# Substitutions in a nanobody against a DUF473 protein

The target is a DUF473 domain-containing protein from Methanococcaceae.

Target sequence: MKALALTGVGPYAISEIVKNHVKTLSLKNICNLLALESSNVGDFLFITNVSKEDVISGTEGLIVQVKNISINNQNGYSRSCDEIESIVGKVQVELLGYASCSNVVETGLMDPSVVILKAKSVYEL

Starting nanobody, numbered sequentially along the chain: QVQLVESGGGLVQAGGSLRLSCAASGFAISEYNMAWYRQAPGKEREWVAAISDDGVIIKYADSVKGRFTISRDNAKNTVYLQMNSLKPEDTAVYYCYVLVEDRYWGQGTQVTVSA

In silico complex, binder last:
């Protein structure tokens, strides 16, 4: 199963997804923001606390479904140099199950992370 | 090139059934998750159903759960949406969707459910 990956997600956020099955994440990492920009409500994602560069075959994580996405500029950007633009992506996810990474698709430095997953457990639909 | 072509839409009375087909070309659906979305007039496009590449994960929006069934036929490179017990609120244009390297949509097929 191919999926975009959210990497480097904090252990506390992951534990809340496991506990509550639904959580809204706030993401600022460029690769995670690119994954959200490429995603729709209804898409499946892989979530791991492992950073992008450390994801390998056998890396474990969550399979989730996207329930809502918003990407907002928290500071105004002008053509002048008087402000630093800050972009925050918010994604509401629902836990579907657990998977391990079987392969990592090589992507560019400014591309979203793509992984091939082997499902370990999936909630019944 | 990646193309998705929906068919099977039409006019049906409430309580009726339709089967939508999504013929894919330019990629093998066996390698990708597939989904159906719909858009009613004046509303945002909403997700309806999804099926993983290996068929292990199948999910439905709450509004269609128990009435709609998504399936795939990898040999025909086609995804289906069986819609039963149709209601007027199911009236929408239905779109097939895939995420390959980018998002791809079909042209849509109109489903109209009369009271």
């Amino acid at each position: 199963m191919k999926a975009l990956a959210l990497t480097g997600v904090g252990p506390y956020a992951i534990s809340e997804i496991v506990k509550n099955h639904v959580k809204t994440l706030s993401l600022k990492n460029i690769c995670n923001l690119l994954a959200l920009e490429s995603s729709n409500v209804g898409d499946f994602l892989f979530i791991t606390n492992v950073s992008k560069e450390d994801v390998i075959s056998g890396t474990e994580g969550l399979i989730v479904q996207v329930k809502n996405i918003s990407i907002n500029n928290q500071n105004g950007y002008s053509r002048s140099c008087d402000e630093i633009e800050s972009i925050v992506g918010k994604v509401q996810v629902e836990l579907l199950g657990y998977a391990s990474c079987s392969n990592v698709v090589e992507t560019g430095l400014m591309d979203p992370s793509v992984v091939i997953l082997k499902a370990k457990s999936v909630y019944e639909l | 090139q990646v193309q998705l072509v929906e068919s099977g839409g039409g006019l049906v009375q409430a309580g009726g059934s339709l089967r939508l087909s999504c013929a894919a070309s330019g990629f093998a659906i066996s390698e990708y998750n597939m989904a159906w979305y719909r858009q009613a007039p004046g509303k945002e496009r909403e997700w309806v159903a999804a099926i993983s590449d290996d068929g292990v994960i199948i999910k439905y929006a709450d509004s269609v759960k128990g009435r709609f069934t998504i399936s795939r036929d990898n040999a025909k490179n086609t995804v289906y949406l069986q819609m039963n017990s149709l209601k007027p609120e199911d009236t929408a244009v239905y779109y097939c969707y895939v995420l390959v390297e980018d998002r791809y949509w079909g042209q849509g097929t109109q489903v109209t459910v009369s009271a």

Every structure and every effect on binding described here comes from computation, not experiment.

## p.Ser52Trp/p.Ile58Leu

What's the likely effect of p.Ser52Trp/p.Ile58Leu?

Prediction: Likely a large loss in binding.

Both positions lie in the binder's CDR2. Ser52 only grazes target Met1 and Phe44, and Ile58 grazes target Leu125. The variant has no reliable bound structure. Tryptophan may be too bulky for the space serine occupies, though the leucine could also contribute. The starting design remains the incumbent, the best design so far.

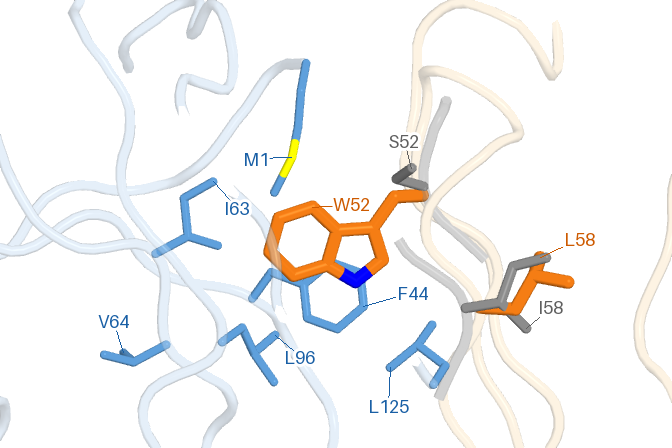
p.Ser52Trp/p.Ile58Leu overlaid on the incumbent's pose near target Met1, Phe44 and Leu125, with old side chains gray, new ones orange and target residues blue. Only one of the repeated predictions is pictured each time, with dashes for its possible hydrogen bonds; the discussion ignores those that don't recur across predictions.

## p.Asn33Asp/p.Ile51Leu

Does p.Asn33Asp/p.Ile51Leu strengthen or weaken the complex with the target?

Prediction: It weakens the modelled complex severely.

Binder Asn33, in CDR1, hydrogen-bonds to the backbone of target Lys2 and rests against target Phe44, which CDR2's Ile51 only brushes. No dependable pose emerges, and the pair is dropped. Aspartate has no side-chain hydrogen-bond donor and brings charge beside an aromatic ring, a plausible cost.

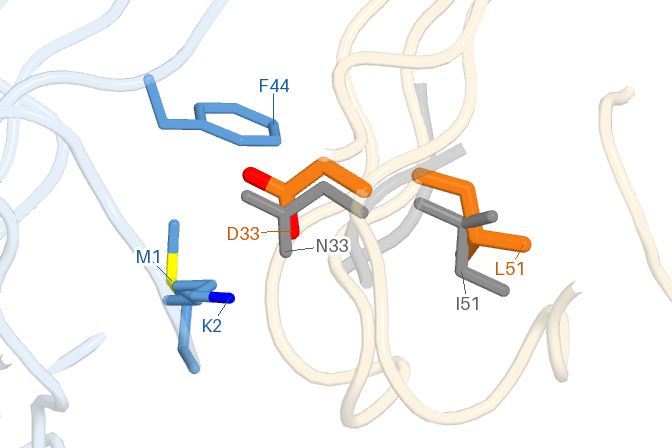
p.Asn33Asp/p.Ile51Leu beside target Met1, Lys2 and Phe44.

## p.Asn33Phe/p.Ile58Leu

Predict the outcome of p.Asn33Phe/p.Ile58Leu on complex formation with the target.

Prediction: Complex formation is predicted to be strongly disfavoured.

Phenylalanine cannot make Asn33's hydrogen bond and may crowd target Phe44. The variant cannot be placed with confidence and is set aside. Binder Leu58 also appears in the first variant, so it remains a suspect.

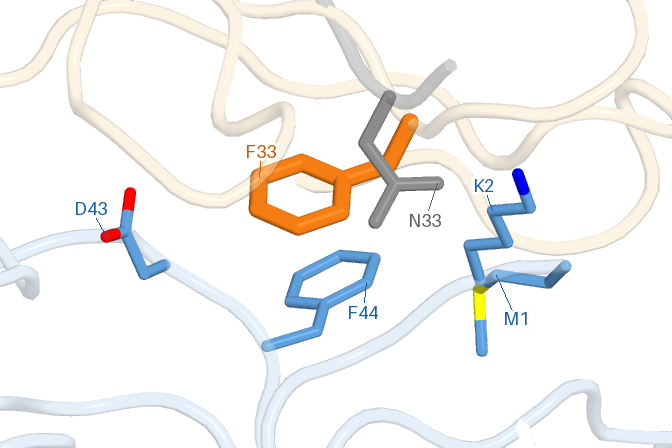
p.Asn33Phe near target Lys2, Asp43 and Phe44.

## p.Asp53Lys/p.Leu99Tyr

Is p.Asp53Lys/p.Leu99Tyr expected to be affinity-enhancing or affinity-reducing?

Prediction: Expected to be sharply reducing.

In CDR2, binder Asp53 lies against target Met1 and hydrogen-bonds to its backbone. In CDR3, Leu99 makes a hydrophobic contact with target Leu4. Lysine reverses the charge at one site while tyrosine adds bulk at the other. No credible pose results, and neither is kept.

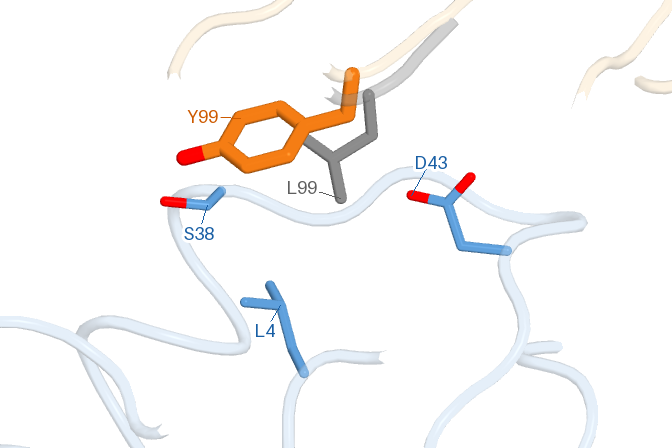
p.Leu99Tyr overlaid on the incumbent's pose near target Leu4, Ser38 and Asp43.

## p.Asp53Thr/p.Leu99Tyr

What's the likely effect of p.Asp53Thr/p.Leu99Tyr?

Prediction: Likely a heavy loss in binding.

Neutral threonine at binder position 53 does no better than lysine, again leaving the pose uncertain. Either Tyr99 fits poorly beside target Leu4, or the contact with target Met1 needs an acid, or both. The starting design stays.

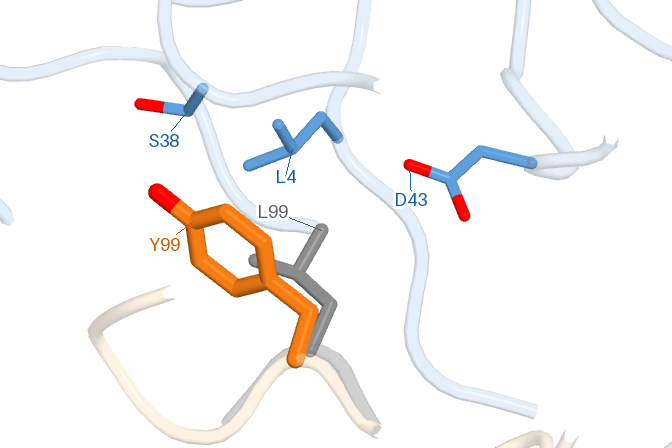
p.Leu99Tyr overlaid on the incumbent's pose, with target Leu4, Ser38 and Asp43.

## p.Leu99His/p.Arg103Gln

Does p.Leu99His/p.Arg103Gln strengthen or weaken the complex with the target?

Prediction: It strengthens the modelled complex.

Binder His99 preserves leucine's contact with target Leu4, and also meets target Ser38 and hydrogen-bonds to its backbone. Arg103, also in CDR3, hydrogen-bonds to target Asn40 and the backbones of Glu37 and Ser39; Gln103 bonds to the Ser38 backbone instead. Histidine's compact polar ring plausibly suits this boundary between hydrophobic and polar surface, but the credit belongs to the pair. This variant becomes the incumbent.

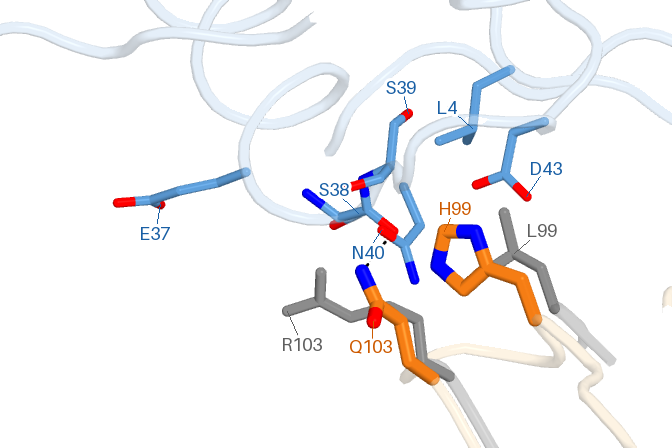
p.Leu99His/p.Arg103Gln with target Leu4, Glu37, Ser38, Ser39 and Asn40.

## p.Asn33Asp/p.His99Thr

Predict the outcome of p.Asn33Asp/p.His99Thr on complex formation with the target.

Prediction: Complex formation is predicted to be heavily disfavoured.

Threonine is probably too short to span target Leu4 and Ser38 as binder His99 does, and Asp33 again places charge where asparagine meets target Phe44. With no trustworthy pose to separate these effects, both substitutions are discarded.

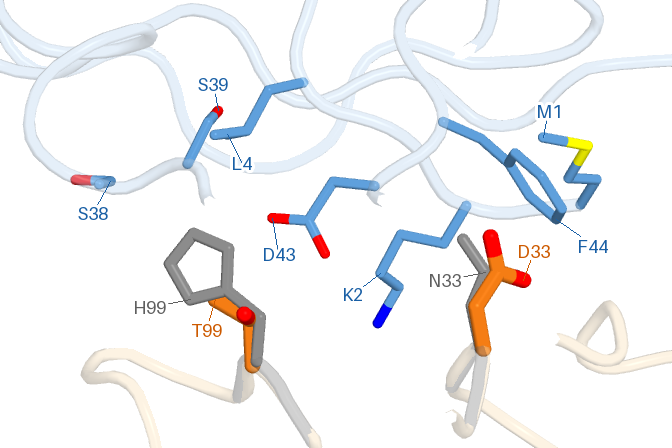
p.Asn33Asp/p.His99Thr overlaid on the incumbent's pose near target Leu4, Ser38 and Phe44.

## p.Glu31Gln/p.Asp53Ala

Is p.Glu31Gln/p.Asp53Ala expected to be affinity-enhancing or affinity-reducing?

Prediction: Expected to be strongly reducing.

Binder Glu31, in CDR1, skims target Lys2, while Asp53 sits against target Met1. The variant removes both negative charges and has no convincing pose. The acids may complement the positively charged start of the target chain, and the incumbent keeps them.

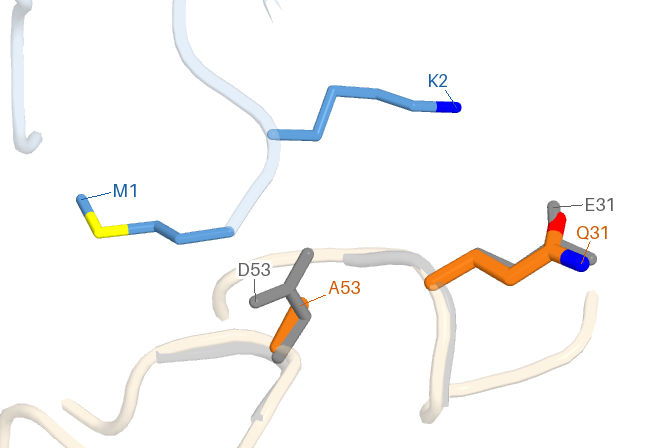
p.Glu31Gln/p.Asp53Ala overlaid on the incumbent's pose beside target Met1 and Lys2.

## p.Tyr32Val/p.Ala50Ser

What's the likely effect of p.Tyr32Val/p.Ala50Ser?

Prediction: Likely no real change.

In CDR1, Val32 gives up tyrosine's contact with target Lys2. In CDR2, Ser50 retains alanine's contact with target Phe44 and adds a hydrogen bond to the target Gly42 backbone. Framework Trp47 also gains contact with target Val41. These changes may cancel, or each may matter little. The incumbent stands.

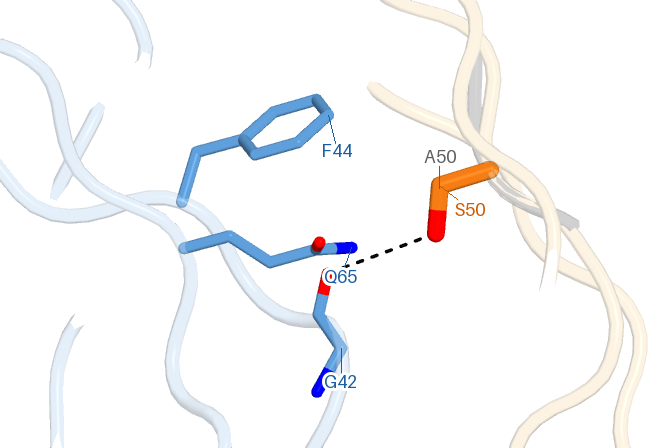
p.Ala50Ser near target Gly42, Phe44 and Gln65.

## p.Asn33Val/p.Lys59Ser

Does p.Asn33Val/p.Lys59Ser strengthen or weaken the complex with the target?

Prediction: It greatly strengthens the modelled complex.

Binder Asn33 touches target Phe44, whereas Val33 nestles against both Phe44 and Met1. In CDR2, Lys59 lies along target Gln65 and Leu96 and forms a salt bridge with Glu94; Ser59 trades these for a hydrogen bond to Gln65. A small hydrophobic side chain plausibly suits the Phe44 patch, and an exposed salt bridge can be worth little, though neither substitution is tested alone. Both enter the new incumbent.

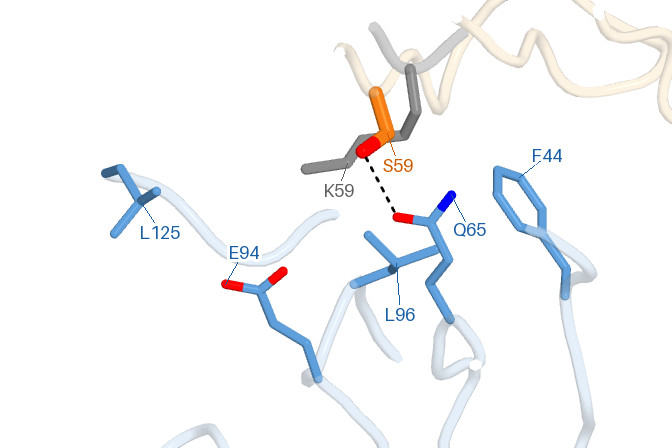
p.Lys59Ser with target Gln65, Glu94 and Leu96.

## p.Tyr32Leu/p.Glu101His

Predict the outcome of p.Tyr32Leu/p.Glu101His on complex formation with the target.

Prediction: Predicted to leave complex formation essentially unaffected.

Binder Leu32 takes over tyrosine's contact with target Lys2. In CDR3, His101 exchanges glutamate's salt bridge to Lys2 for contact with target Val114. Binder Ser59 also reaches target Phe44, and His99 reaches target Ser39 and Asp43. The salt bridge appears replaceable, but the exchange yields no advantage and is not kept.

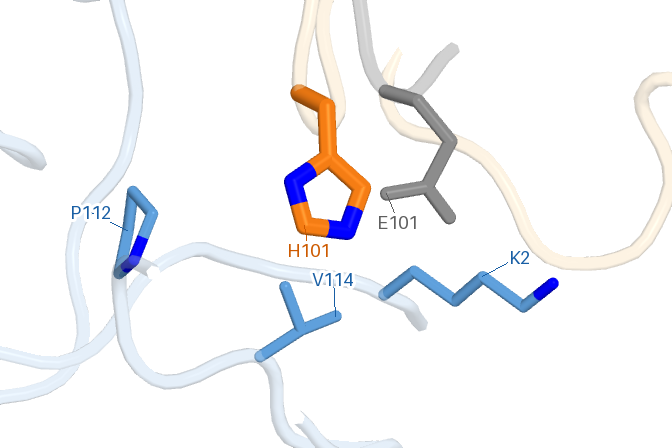
p.Glu101His near target Lys2, Pro112 and Val114.

## p.Ala50Ser/p.Asp53Glu

Is p.Ala50Ser/p.Asp53Glu expected to be affinity-enhancing or affinity-reducing?

Prediction: Expected to be reducing.

Binder Ser50 still meets target Phe44, this time without a bond to Gly42. Glu53 reproduces aspartate's packing and backbone hydrogen bond with target Met1. The contacts therefore do not explain the decline; a longer acid or an unpaired hydroxyl might carry a cost. The incumbent is unchanged.

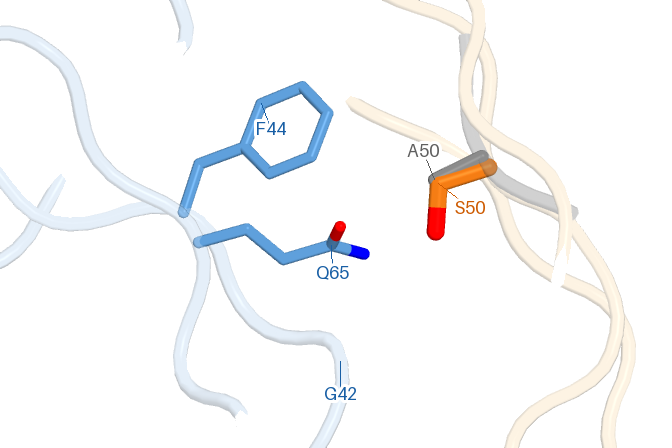
p.Ala50Ser alongside target Gly42, Phe44 and Gln65.

## p.Val56Gly/p.Asp102Arg

What's the likely effect of p.Val56Gly/p.Asp102Arg?

Prediction: Likely a gain in binding.

In CDR2, Val56 grazes target Val122, and Gly56 just as lightly touches target Ser121 and Glu124. CDR3 position 102 makes no lasting target contact as either aspartate or arginine. Binder Ile57, meanwhile, shifts from target Ile63 to Ser121. The contacts offer no clear explanation, although glycine may let the loop settle differently. The variant becomes the incumbent.

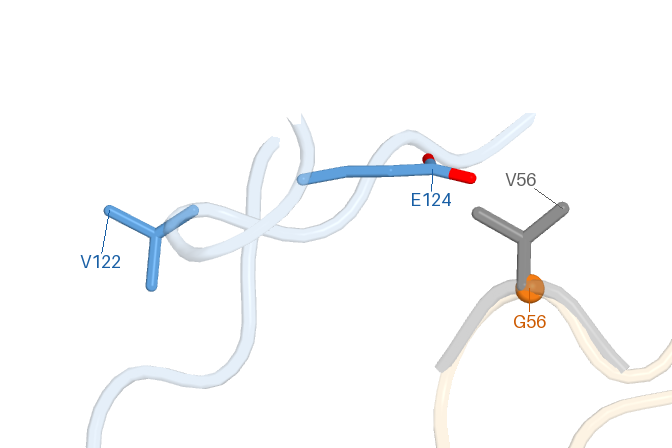
p.Val56Gly near target Val122 and Glu124.

## p.Tyr32His/p.Val33Leu

Does p.Tyr32His/p.Val33Leu strengthen or weaken the complex with the target?

Prediction: It weakens the modelled complex considerably.

Binder Tyr32 rests on target Lys2 and Val33 on target Phe44, but the variant has no reliable pose and is dropped. Since earlier variants tolerate valine and leucine at position 32, suspicion falls more on Leu33, which may be too long for the space. His32 is not ruled out.

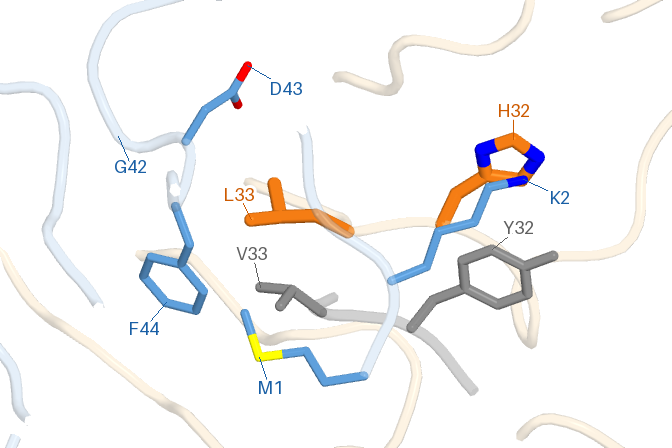
p.Tyr32His/p.Val33Leu near target Met1, Lys2 and Phe44.

## p.Glu31Tyr/p.Val33Asn

Predict the outcome of p.Glu31Tyr/p.Val33Asn on complex formation with the target.

Prediction: Complex formation is predicted to be markedly disfavoured.

Binder Glu31 shares a backbone-to-backbone hydrogen bond with target Lys2, whereas Tyr31 makes no steady contact. Asn33 touches target Phe44, as valine does, and restores its bond to the Lys2 backbone. Binder Trp47 gains target Val41, but His99 loses its contact with target Leu4 and its hydrogen bond to Asp43. The changes thus extend to CDR3, and the restored bond evidently fails to compensate. The incumbent stays.

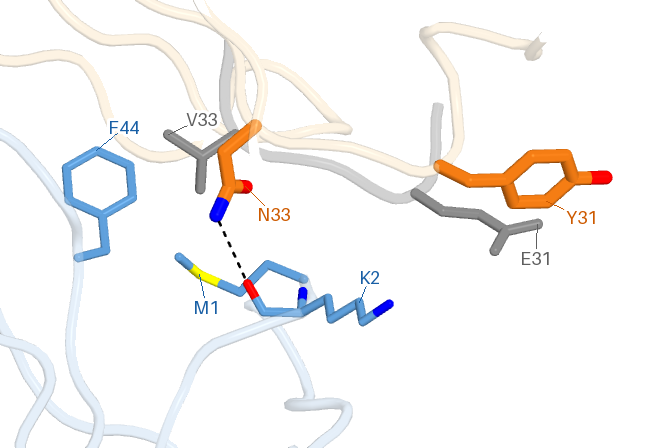
p.Glu31Tyr/p.Val33Asn beside target Met1, Lys2 and Phe44.

## p.Ile57Val/p.Gln103Arg

Is p.Ile57Val/p.Gln103Arg expected to be affinity-enhancing or affinity-reducing?

Prediction: Expected to be steeply reducing.

In CDR2, Ile57 fits among target Phe44, Leu96 and Ser121, a space valine may underfill. Binder Gln103 hydrogen-bonds to target Asn40 and the Ser38 backbone. Arginine is accommodated there in the starting design, but may sit less well beside His99. The pose is unresolved, and neither substitution is kept.

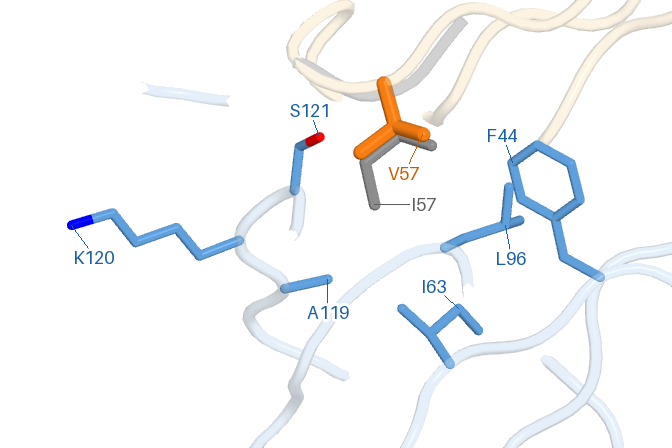
p.Ile57Val overlaid on the incumbent's pose among target Phe44, Leu96 and Ser121.

## p.Gly56Asn/p.Ser59Arg

What's the likely effect of p.Gly56Asn/p.Ser59Arg?

Prediction: Likely little change in binding.

Binder Asn56, like glycine, stays peripheral, brushing target Val122. Arg59 replaces serine's hydrogen bond to target Gln65 with packing along Gln65 and Leu96 and a bond to the Tyr123 backbone. Binder Val33 gains target Met1, and Ile57 moves from target Ser121 to Val122. This edge seems to allow alternative arrangements, and the incumbent is retained.

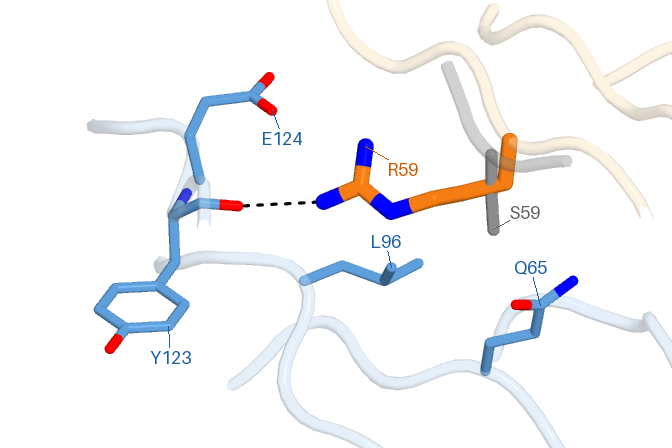
p.Ser59Arg with target Gln65, Leu96 and Tyr123.

## p.Val33Phe/p.Asp53Phe

Does p.Val33Phe/p.Asp53Phe strengthen or weaken the complex with the target?

Prediction: It weakens the modelled complex drastically.

Aromatic rings replace binder Val33, against target Phe44, and Asp53, whose hydrogen bond to the target Met1 backbone phenylalanine cannot supply. Crowding probably outweighs any added hydrophobic surface. No credible pose is found, and the pair is dropped.

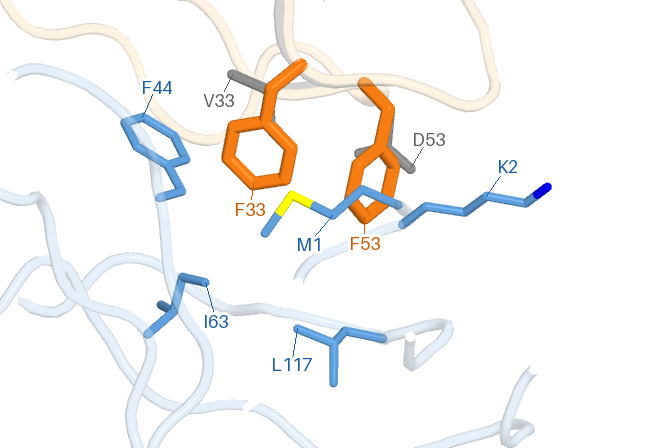
p.Val33Phe/p.Asp53Phe overlaid on the incumbent's pose near target Met1, Lys2 and Phe44.

## p.Val33Glu/p.His99Asp

Predict the outcome of p.Val33Glu/p.His99Asp on complex formation with the target.

Prediction: Complex formation is predicted to be severely disfavoured.

Binder His99 touches target Leu4, Ser38 and Ser39, and hydrogen-bonds to Asp43 and the Ser38 backbone. Aspartate there could repel Asp43, while Glu33 would put charge against target Phe44. The variant lacks a dependable pose, so the incumbent holds.

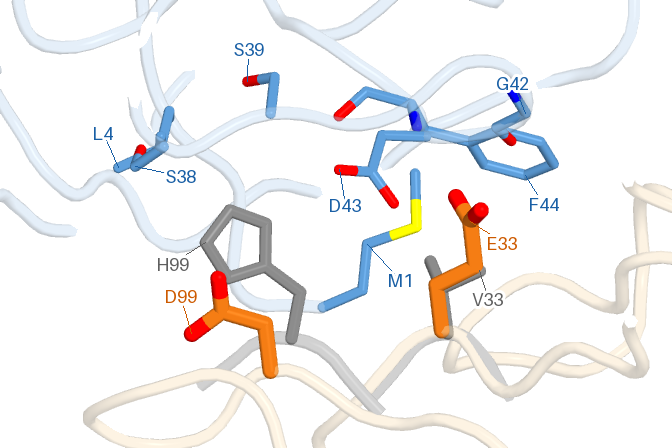
p.Val33Glu/p.His99Asp overlaid on the incumbent's pose near target Leu4, Ser38, Asp43 and Phe44.

## The resulting design

The best design carries p.Asn33Val/p.Val56Gly/p.Lys59Ser/p.Leu99His/p.Asp102Arg/p.Arg103Gln. It is predicted to bind far better than the starting nanobody, with a confidently modelled interface.

Final sequence: QVQLVESGGGLVQAGGSLRLSCAASGFAISEYVMAWYRQAPGKEREWVAAISDDGGIISYADSVKGRFTISRDNAKNTVYLQMNSLKPEDTAVYYCYVHVERQYWGQGTQVTVSA

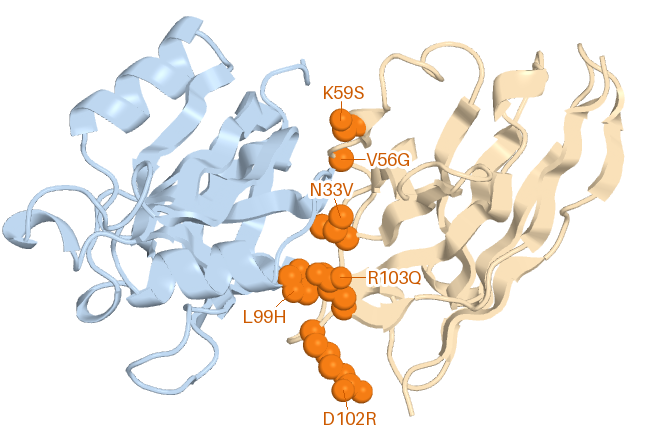
The whole final complex, with the target pale blue, the binder pale orange and side chains that differ from the start as orange spheres.

## What this target wants from a binder

Because the substitutions come in pairs, preferences at single positions are inferences.

Around target Phe44, the predictions favour closely fitted hydrophobic side chains: valine at binder position 33, alanine at 50 and isoleucine at 57. At the start of the target chain, they favour Asp53 against Met1 and Glu31 pairing with the Lys2 backbone.

Along target Ser38 to Asp43, they favour hydrogen-bonding side chains, with binder His99 also covering target Leu4, and Gln103 engaging Ser38 and Asn40. Binder Tyr37, Trp47 and Tyr97 complete the interface but are never varied. Binder positions 32, 56, 59 and 101 appear more forgiving, and the best design uses Ser59 to bond to target Gln65.

The predictions argue against acids or side chains larger than valine and asparagine at binder position 33, against replacing Asp53, and against tyrosine, threonine or aspartate at 99. Overall, they favour a snug fit over added bulk.